The starting design is a 69-residue minibinder that rests one short strand and two helices against a galectin from the snake family Colubridae. All structures are models, and calculation rather than experiment decides whether a change strengthens, weakens or maintains binding.

Target sequence: MHIFLIFALTFTLSAQQDSRGTNDDCRLSSNQGNSPGINTGSRFSSNQVMLPFKNIIPGGLKPKMTFIIRGFVPWKASSFGIDFVAGPDIALHINPRLSQGTVVRNSFLKGSWGPEELDLPFNPFEYGKFFELSISCGKYQFIVYANDEFLFSYTHRYIDFQKINTLKINGDVIFSYIQY

Starting design: QKYYYAKTKEQVKEFVAALKEALLEKKGPDHDGKAAVAFIKDLFKAAKEAGVSKEEIKEMKQELKEAAQ

Modelled complex:
């Protein structure tokens, strides 16, 4: 299922524009730089074109910022990730793993992953379902709601907020809307 | 700032076709929920901004409605 969506987007982007995120440039079959820092269950291969969202958070992250993401989990999705990135570091990696029924949260700091956080009251990421995430940056923690229900908090491990200046979304997910 | 997935008429058409196929492959238990409504609204707001005609939008909505049944 997600393969057809990827092909449709790749075909559109190849015919019209290059792709780096969903809307930048069209690059069919780009196997450019597989970053080890973001490879946590997302699939990148030369035979599959992943069309990640990647965009700047102007001025970097600040307390009271809220990110709204609306998406759809295609049938047979394997995993996807939402990353708040500071250069080589990932301040927060949110990684739904559909095959395992888990949502892994972690940080990649100074070349290594920290301890995983797995506890959830429910899992909003199910095959063939739409979702809305609200990700708020509090002073001491991220606070995440899914479908208007509290999902998890995540105590900040990376606190140089101004350097957290890039939002990336990768993997087996289709988003319609991102706001921040 | 607001970011919609599809920005051109061609991207909207491909997105609608892909979503239709996804809906037809296996019916999910809850594509009538609040998140689904918001997702579809995002899609057709993006379609309008990309210059897709009202007639085409009406056809696309009908196709998705039929696929979701």
């Amino acid at each position: 299922m997600h393969i057809f969506l990827i092909f449709a987007l790749t075909f559109t982007l190849s015919a019209q524009q290059d792709s780096r995120g969903t809307n930048d440039d069209c690059r069919l079959s780009s196997n450019q730089g597989n970053s080890p820092g973001i490879n946590t269950g997302s699939r990148f291969s030369s035979n599959q074109v992943m069309l990640p969202f990647k965009n700047i958070i102007p001025g970097g992250l600040k307390p009271k910022m809220t990110f709204i993401i609306r998406g759809f989990v295609p049938w047979k999705a394997s995993s996807f990730g939402i990353d708040f990135v500071a250069g080589p570091d990932i301040a927060l990696h949110i990684n739904p793993r559909l095959s395992q029924g888990t949502v892994v949260r972690n940080s990649f700091l100074k070349g290594s992953w920290g301890p995983e956080e797995l506890d959830l009251p429910f899992n909003p990421f199910e095959y063939g379902k739409f979702f809305e995430l609200s990700i708020s940056c509090g002073k001491y923690q991220f606070i995440v709601y899914a479908n208007d229900e509290f999902l998890f908090s995540y105590t900040h491990r990376y606190i140089d907020f101004q350097k957290i200046n890039t939002l990336k979304i990768n993997g087996d997910v289709i988003f319609s809307y991102i706001q921040y | 700032q607001k970011y919609y997935y599809a920005k051109t008429k061609e991207q909207v058409k491909e997105f609608v076709a892909a979503l239709k196929e996804a809906l037809l492959e296996k019916k999910g238990p809850d594509h009538d929920g609040k998140a689904a409504v918001a997702f579809i609204k995002d899609l057709f707001k993006a379609a309008k901004e990309a210059g897709v005609s009202k007639e085409e939008i009406k056809e696309m909505k009908q196709e998705l409605k039929e696929a979701a049944q």

The binder's strand pairs with the target's through backbone hydrogen bonds from Q1, Y3 and Y5 to the target's Y180, I178 and S176, respectively. The first helix and following loop reach the target's I174, F72 and W75. On the second helix, F39 lies among the target's G71, F72, F130, I174 and S176, while K34 and D42 form salt bridges with the target's D148 and R70.

The first design changes Y to W at position 5 and K to L at position 26, and is predicted to be neutral. W5 reaches the target's M50 but loses the backbone hydrogen bond to S176, while L26 leaves the target's W75 for G128. Gains and losses may cancel, and neither mutation is kept.

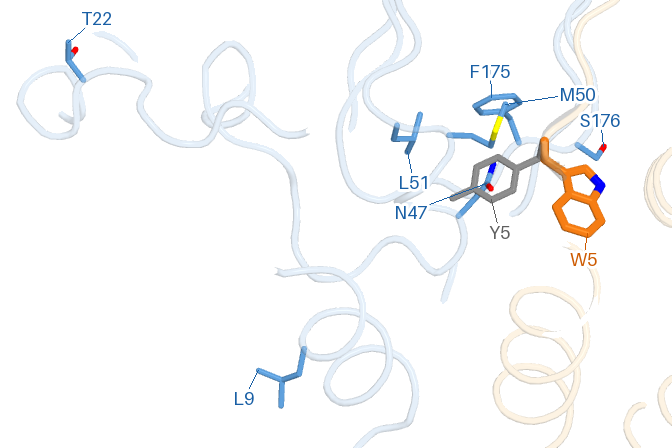
Y to W at position 5 near the target's M50, F175 and S176, with the old side chain gray, the new one orange and target residues blue. Here and below, any dashes link polar atoms that lie close in one sampled model; the text follows the consensus of the predictions, so the two can differ.

Mutating Y to I at position 5 is predicted to boost binding. Like tryptophan, isoleucine adds the target's M50 to its contacts with F175 and S176, but it also preserves the backbone bond. A compact, branched side chain plausibly fits this spot just beyond the strand without disturbing the pairing. This design becomes the current lead.

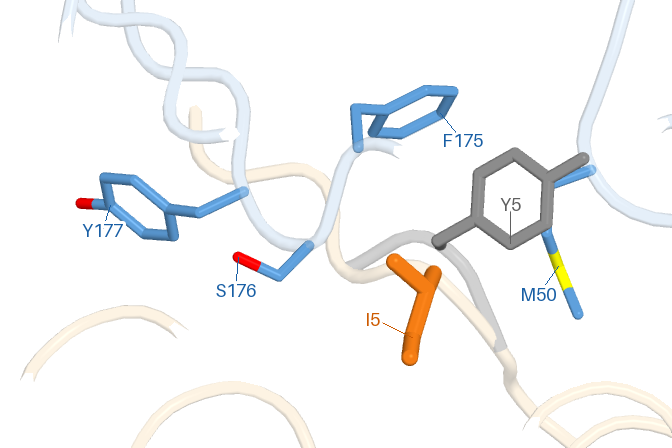
Y to I at position 5 beside the target's M50, F175 and S176, with the old binder overlaid on the new pose.

The next design combines Q to M at position 1, F to A at 39, I to A at 40 and K to Q at 61, and scores far below the current lead. It cannot be placed reliably on the target. Removing the F39 ring from its largely hydrophobic site is a likely cause, although the mutations are not separated.

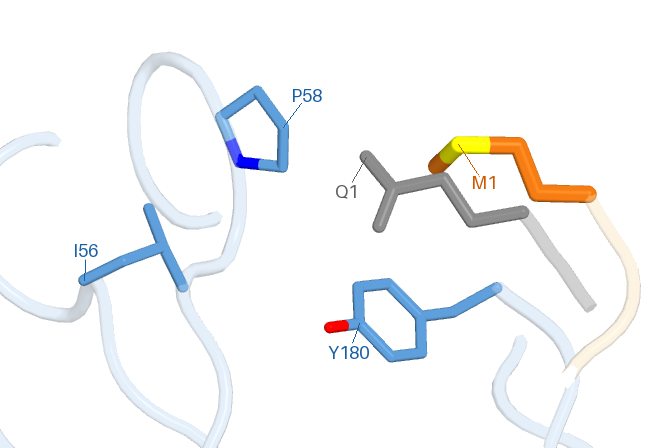
Q to M at position 1, overlaid on the earlier pose near the target's I56, P58 and Y180.

With F to Y at position 39 and K to R at 65, predicted binding is essentially unchanged. Y39 stays against the target's G71, F72 and F130 and hydrogen bonds to the backbone of I174, while R65 has no lasting contact. The site appears to accept either aromatic ring, and the current lead stands.

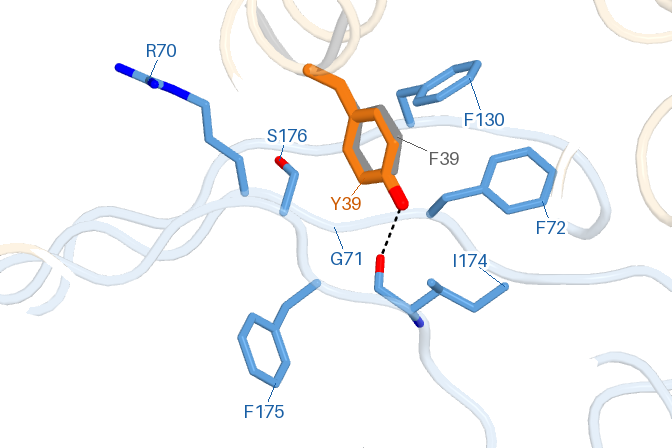
F to Y at position 39 among the target's R70, F72, F130 and I174, with the old binder overlaid on the new pose.

A design carrying K to E at position 2, L to F at 23, A to N at 36 and L to V at 64 comes out behind in the prediction. E2 hydrogen bonds to the target's Y177 but gives up Q179, F23 meets F130, and V64 loses the target's F7. N36 puts a larger, polar group against the target's F130, which may be unfavorable, though no single mutation can be blamed.

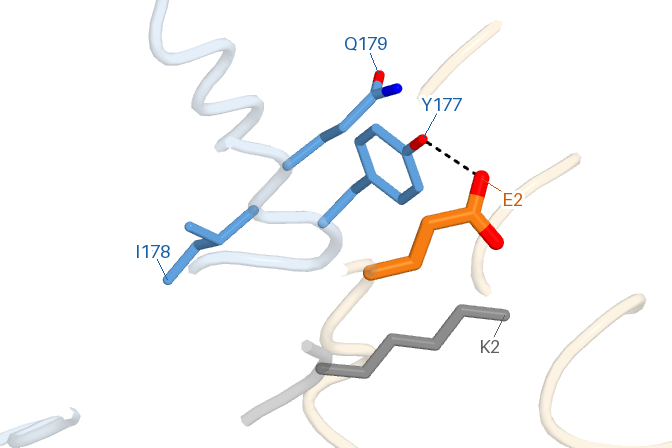
K to E at position 2 beside the target's Y177, I178 and Q179.

Changing P to L at position 29 and D to S at 30 makes no clear difference to the prediction. These loop residues only graze the target's G128 and K129, probably too lightly to matter, and neither is retained.

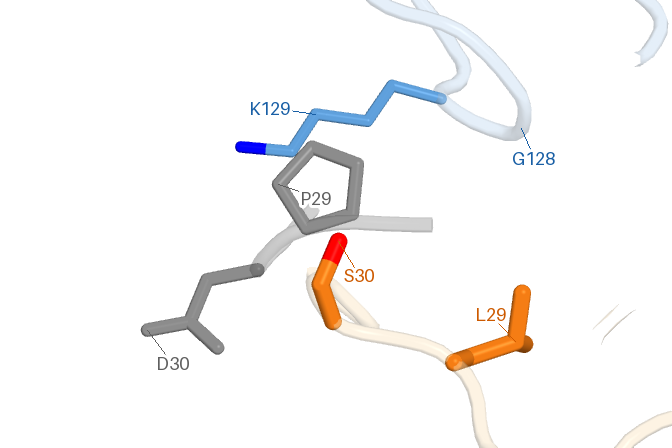
P to L at position 29 and D to S at 30 near the target's G128 and K129, with the old binder overlaid on the new pose.

Mutating Q to E at position 11 is predicted to be neutral. Neither side chain engages the target consistently, so the added charge has no evident partner. The current lead is unchanged.

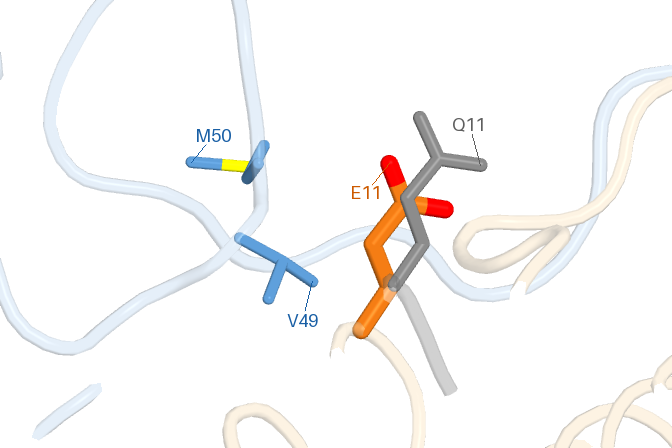
Q to E at position 11 near the target's V49 and M50.

Another design joins Q to E at position 11 with F to N at 15, P to V at 29 and H to P at 31, and is strongly favored by the calculation. The binder resettles: E11 meets the target's L51, N15 keeps the contact with I174, and I5 now also lies against the target's L51, F53 and I178. V29 and P31 make only glancing contacts. Deeper seating of I5 may explain the gain. E11 was neutral alone, but the credit cannot be divided further, and all four mutations enter the current lead.

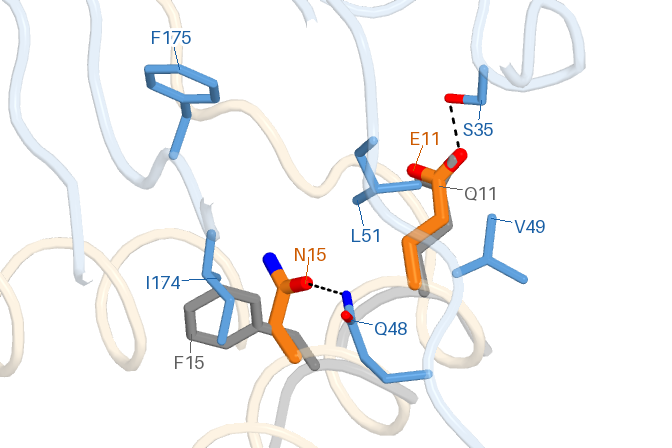
F to N at position 15 and Q to E at 11 near the target's V49, L51 and I174, with the old binder overlaid on the new pose.

Replacing K with D at position 26 is predicted to diminish binding sharply. Lysine lies against the target's W75, whereas the short, negative aspartate finds no partner. The binder's I5, E11 and N15 also lose the target's I178, L51 and I174, respectively. Since leucine left W75 in an earlier, neutral design, the cost may lie in aspartate unsettling the wider fit rather than in that contact alone.

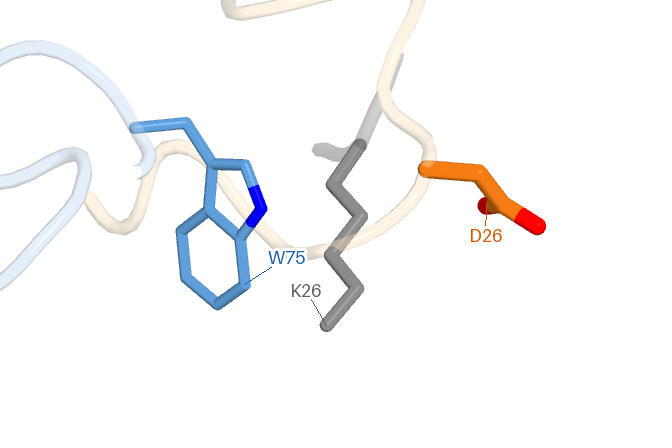
K to D at position 26 beside the target's W75.

The combination of Q to N at position 1, L to M at 23, E to K at 25 and K to Q at 65 falls far behind in the prediction. N1 keeps the backbone bond to the target's Y180, and K25 stays against W75. Mostly, contacts with the target's hydrophobic N-terminal segment are reshuffled, which does not readily explain so large a loss.

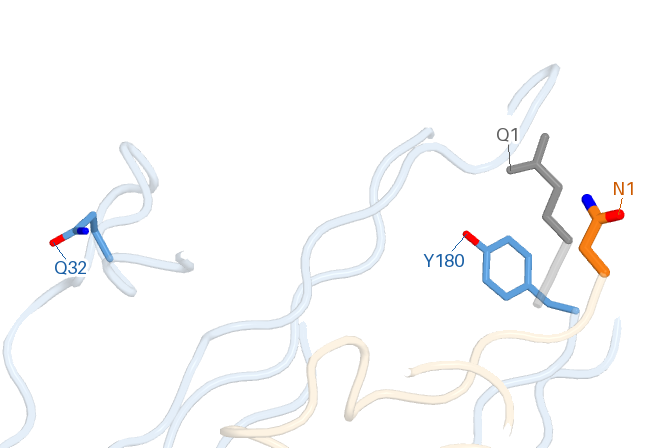
Q to N at position 1 near the target's Q32 and Y180.

Mutating A to L at position 35 is predicted to be strongly deleterious. Alanine sits against the target's F130 and F131, while leucine keeps only F130. The binder moves, with N15 losing the target's I174 and L19 losing F130. In these surroundings, the extra bulk seems to push the helices out of place.

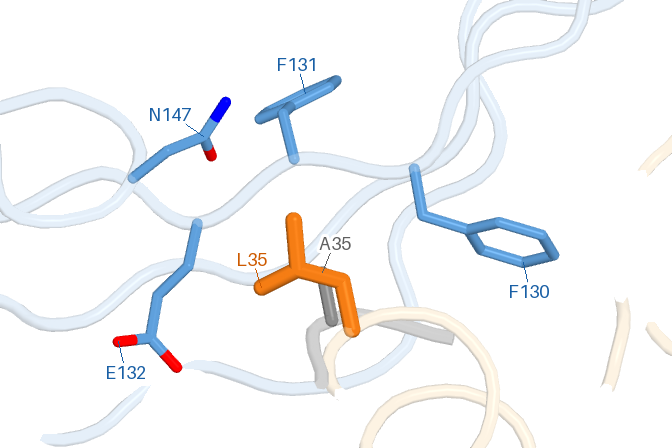
A to L at position 35 near the target's F130, F131 and N147, with the old binder overlaid on the new pose.

A design with E to D at position 14, L to I at 23, F to E at 39 and A to Q at 50 is heavily disfavored by the calculation and yields no trustworthy binding arrangement. A charged glutamate should suit the hydrophobic site of F39 poorly. This agrees with the earlier design carrying alanine there, though neither isolates the position.

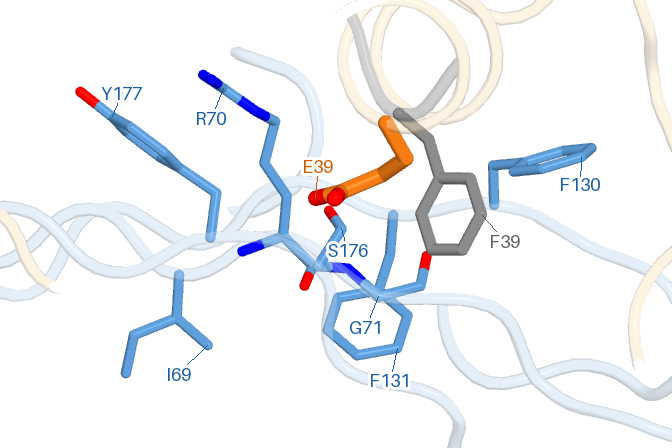
F to E at position 39, overlaid on the earlier pose near the target's R70, G71, F130 and S176.

Changing Y to F at position 4 scores far below the current lead. Both rings lie against the target's Y177, and the only contact lost is between the binder's K2 and the target's Q179. The hydroxyl appears to matter, but the contacts do not show why.

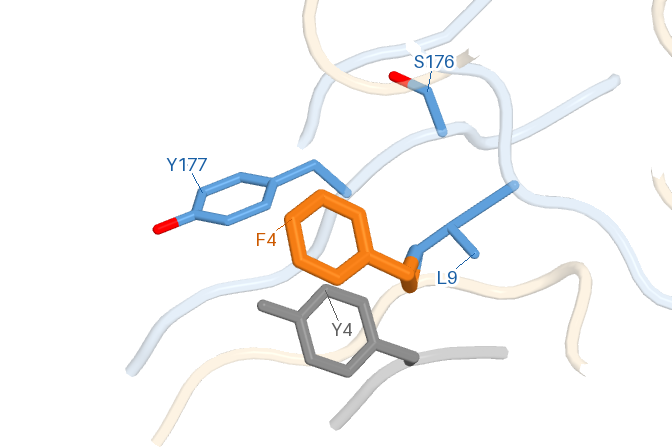
Y to F at position 4 beside the target's S176 and Y177.

Pairing A to L at position 35 with A to G at 36 is predicted to be beneficial. L35 now touches the target's F130 and N147, G36 only brushes F130, and V29 settles against the target's F72, G128 and F130. Because L35 alone scored far below the same current lead, glycine makes the difference, perhaps by freeing room around F130 so that the leucine can fit. Both mutations are carried forward.

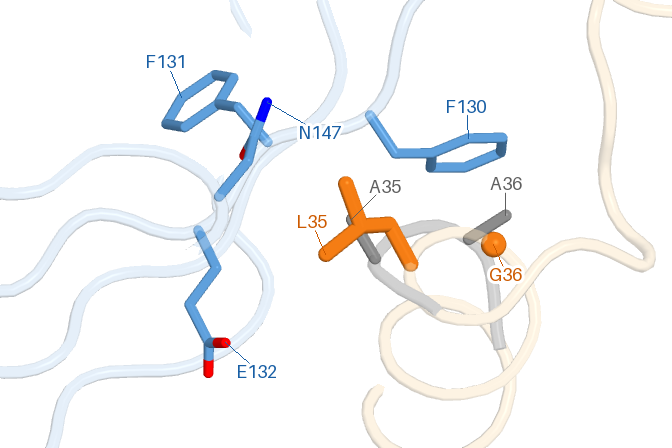
A to L at position 35 and A to G at 36 near the target's F130, F131 and N147.

Introducing E to R at position 21 and K to L at 27 is predicted to diminish binding greatly, and the modelled placement becomes unreliable. E21 had no regular target contact, whereas K27 lay against the target's W75. Losing a long, positive side chain beside that ring is a plausible cause, but R21 may contribute.

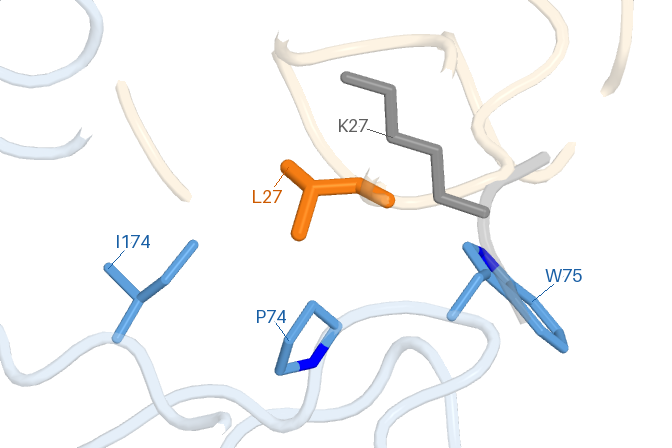
K to L at position 27 near the target's P74, W75 and I174.

Mutating Y to W at position 3 and D to Y at 42 gives a design that scores below the current lead. W3 reaches the target's L167 but loses the hydrogen bond to N55. Y42 gives up both the salt bridge with the target's R70 and the hydrogen bond to S176. Added aromatic surface apparently fails to repay these polar losses, and neither mutation is kept.

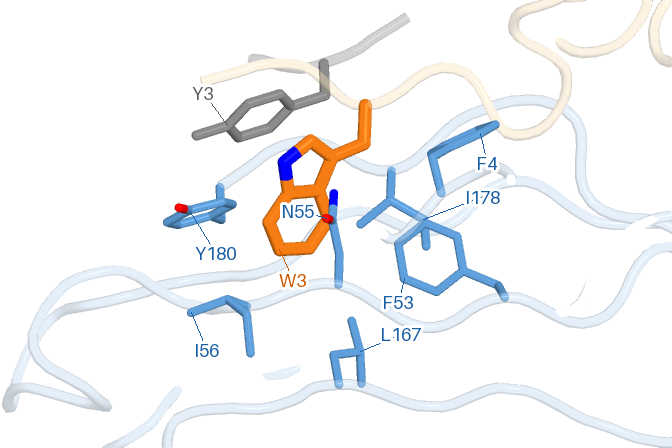
Y to W at position 3 among the target's F53, N55, L167, I178 and Y180.

The best design overall therefore carries I5, E11, N15, V29, P31, L35 and G36. It comes out far ahead of the start in the prediction, and its interface is modelled with confidence.

Final design: QKYYIAKTKEEVKENVAALKEALLEKKGVDPDGKLGVAFIKDLFKAAKEAGVSKEEIKEMKQELKEAAQ

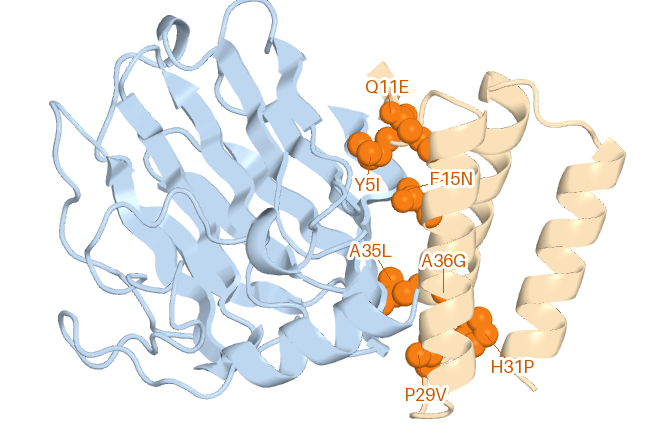
The final complex, with the target pale blue, the binder pale orange and side chains that differ from the start as orange spheres.

Against this galectin, the predictions favor a binder strand paired with the target's S176 to Y180, with tyrosines at positions 3 and 4 and a compact hydrophobe at 5 reaching the target's L51, F53, F175 and I178. They favor an aromatic ring at binder position 39 against the target's F72 and F130, flanked by K34 and D42 as partners for the target's D148 and R70. The binder's V29 and K27 cover the target's W75, N15 lies against I174, and leucine at 35 is favored only with glycine at 36. The calculations argue against aspartate at 26 and phenylalanine at 4. Less certainly, since these mutations came in groups, they disfavor a small or charged residue at 39, the loss of K27, and trading the polar bonds at 3 and 42 for bulk.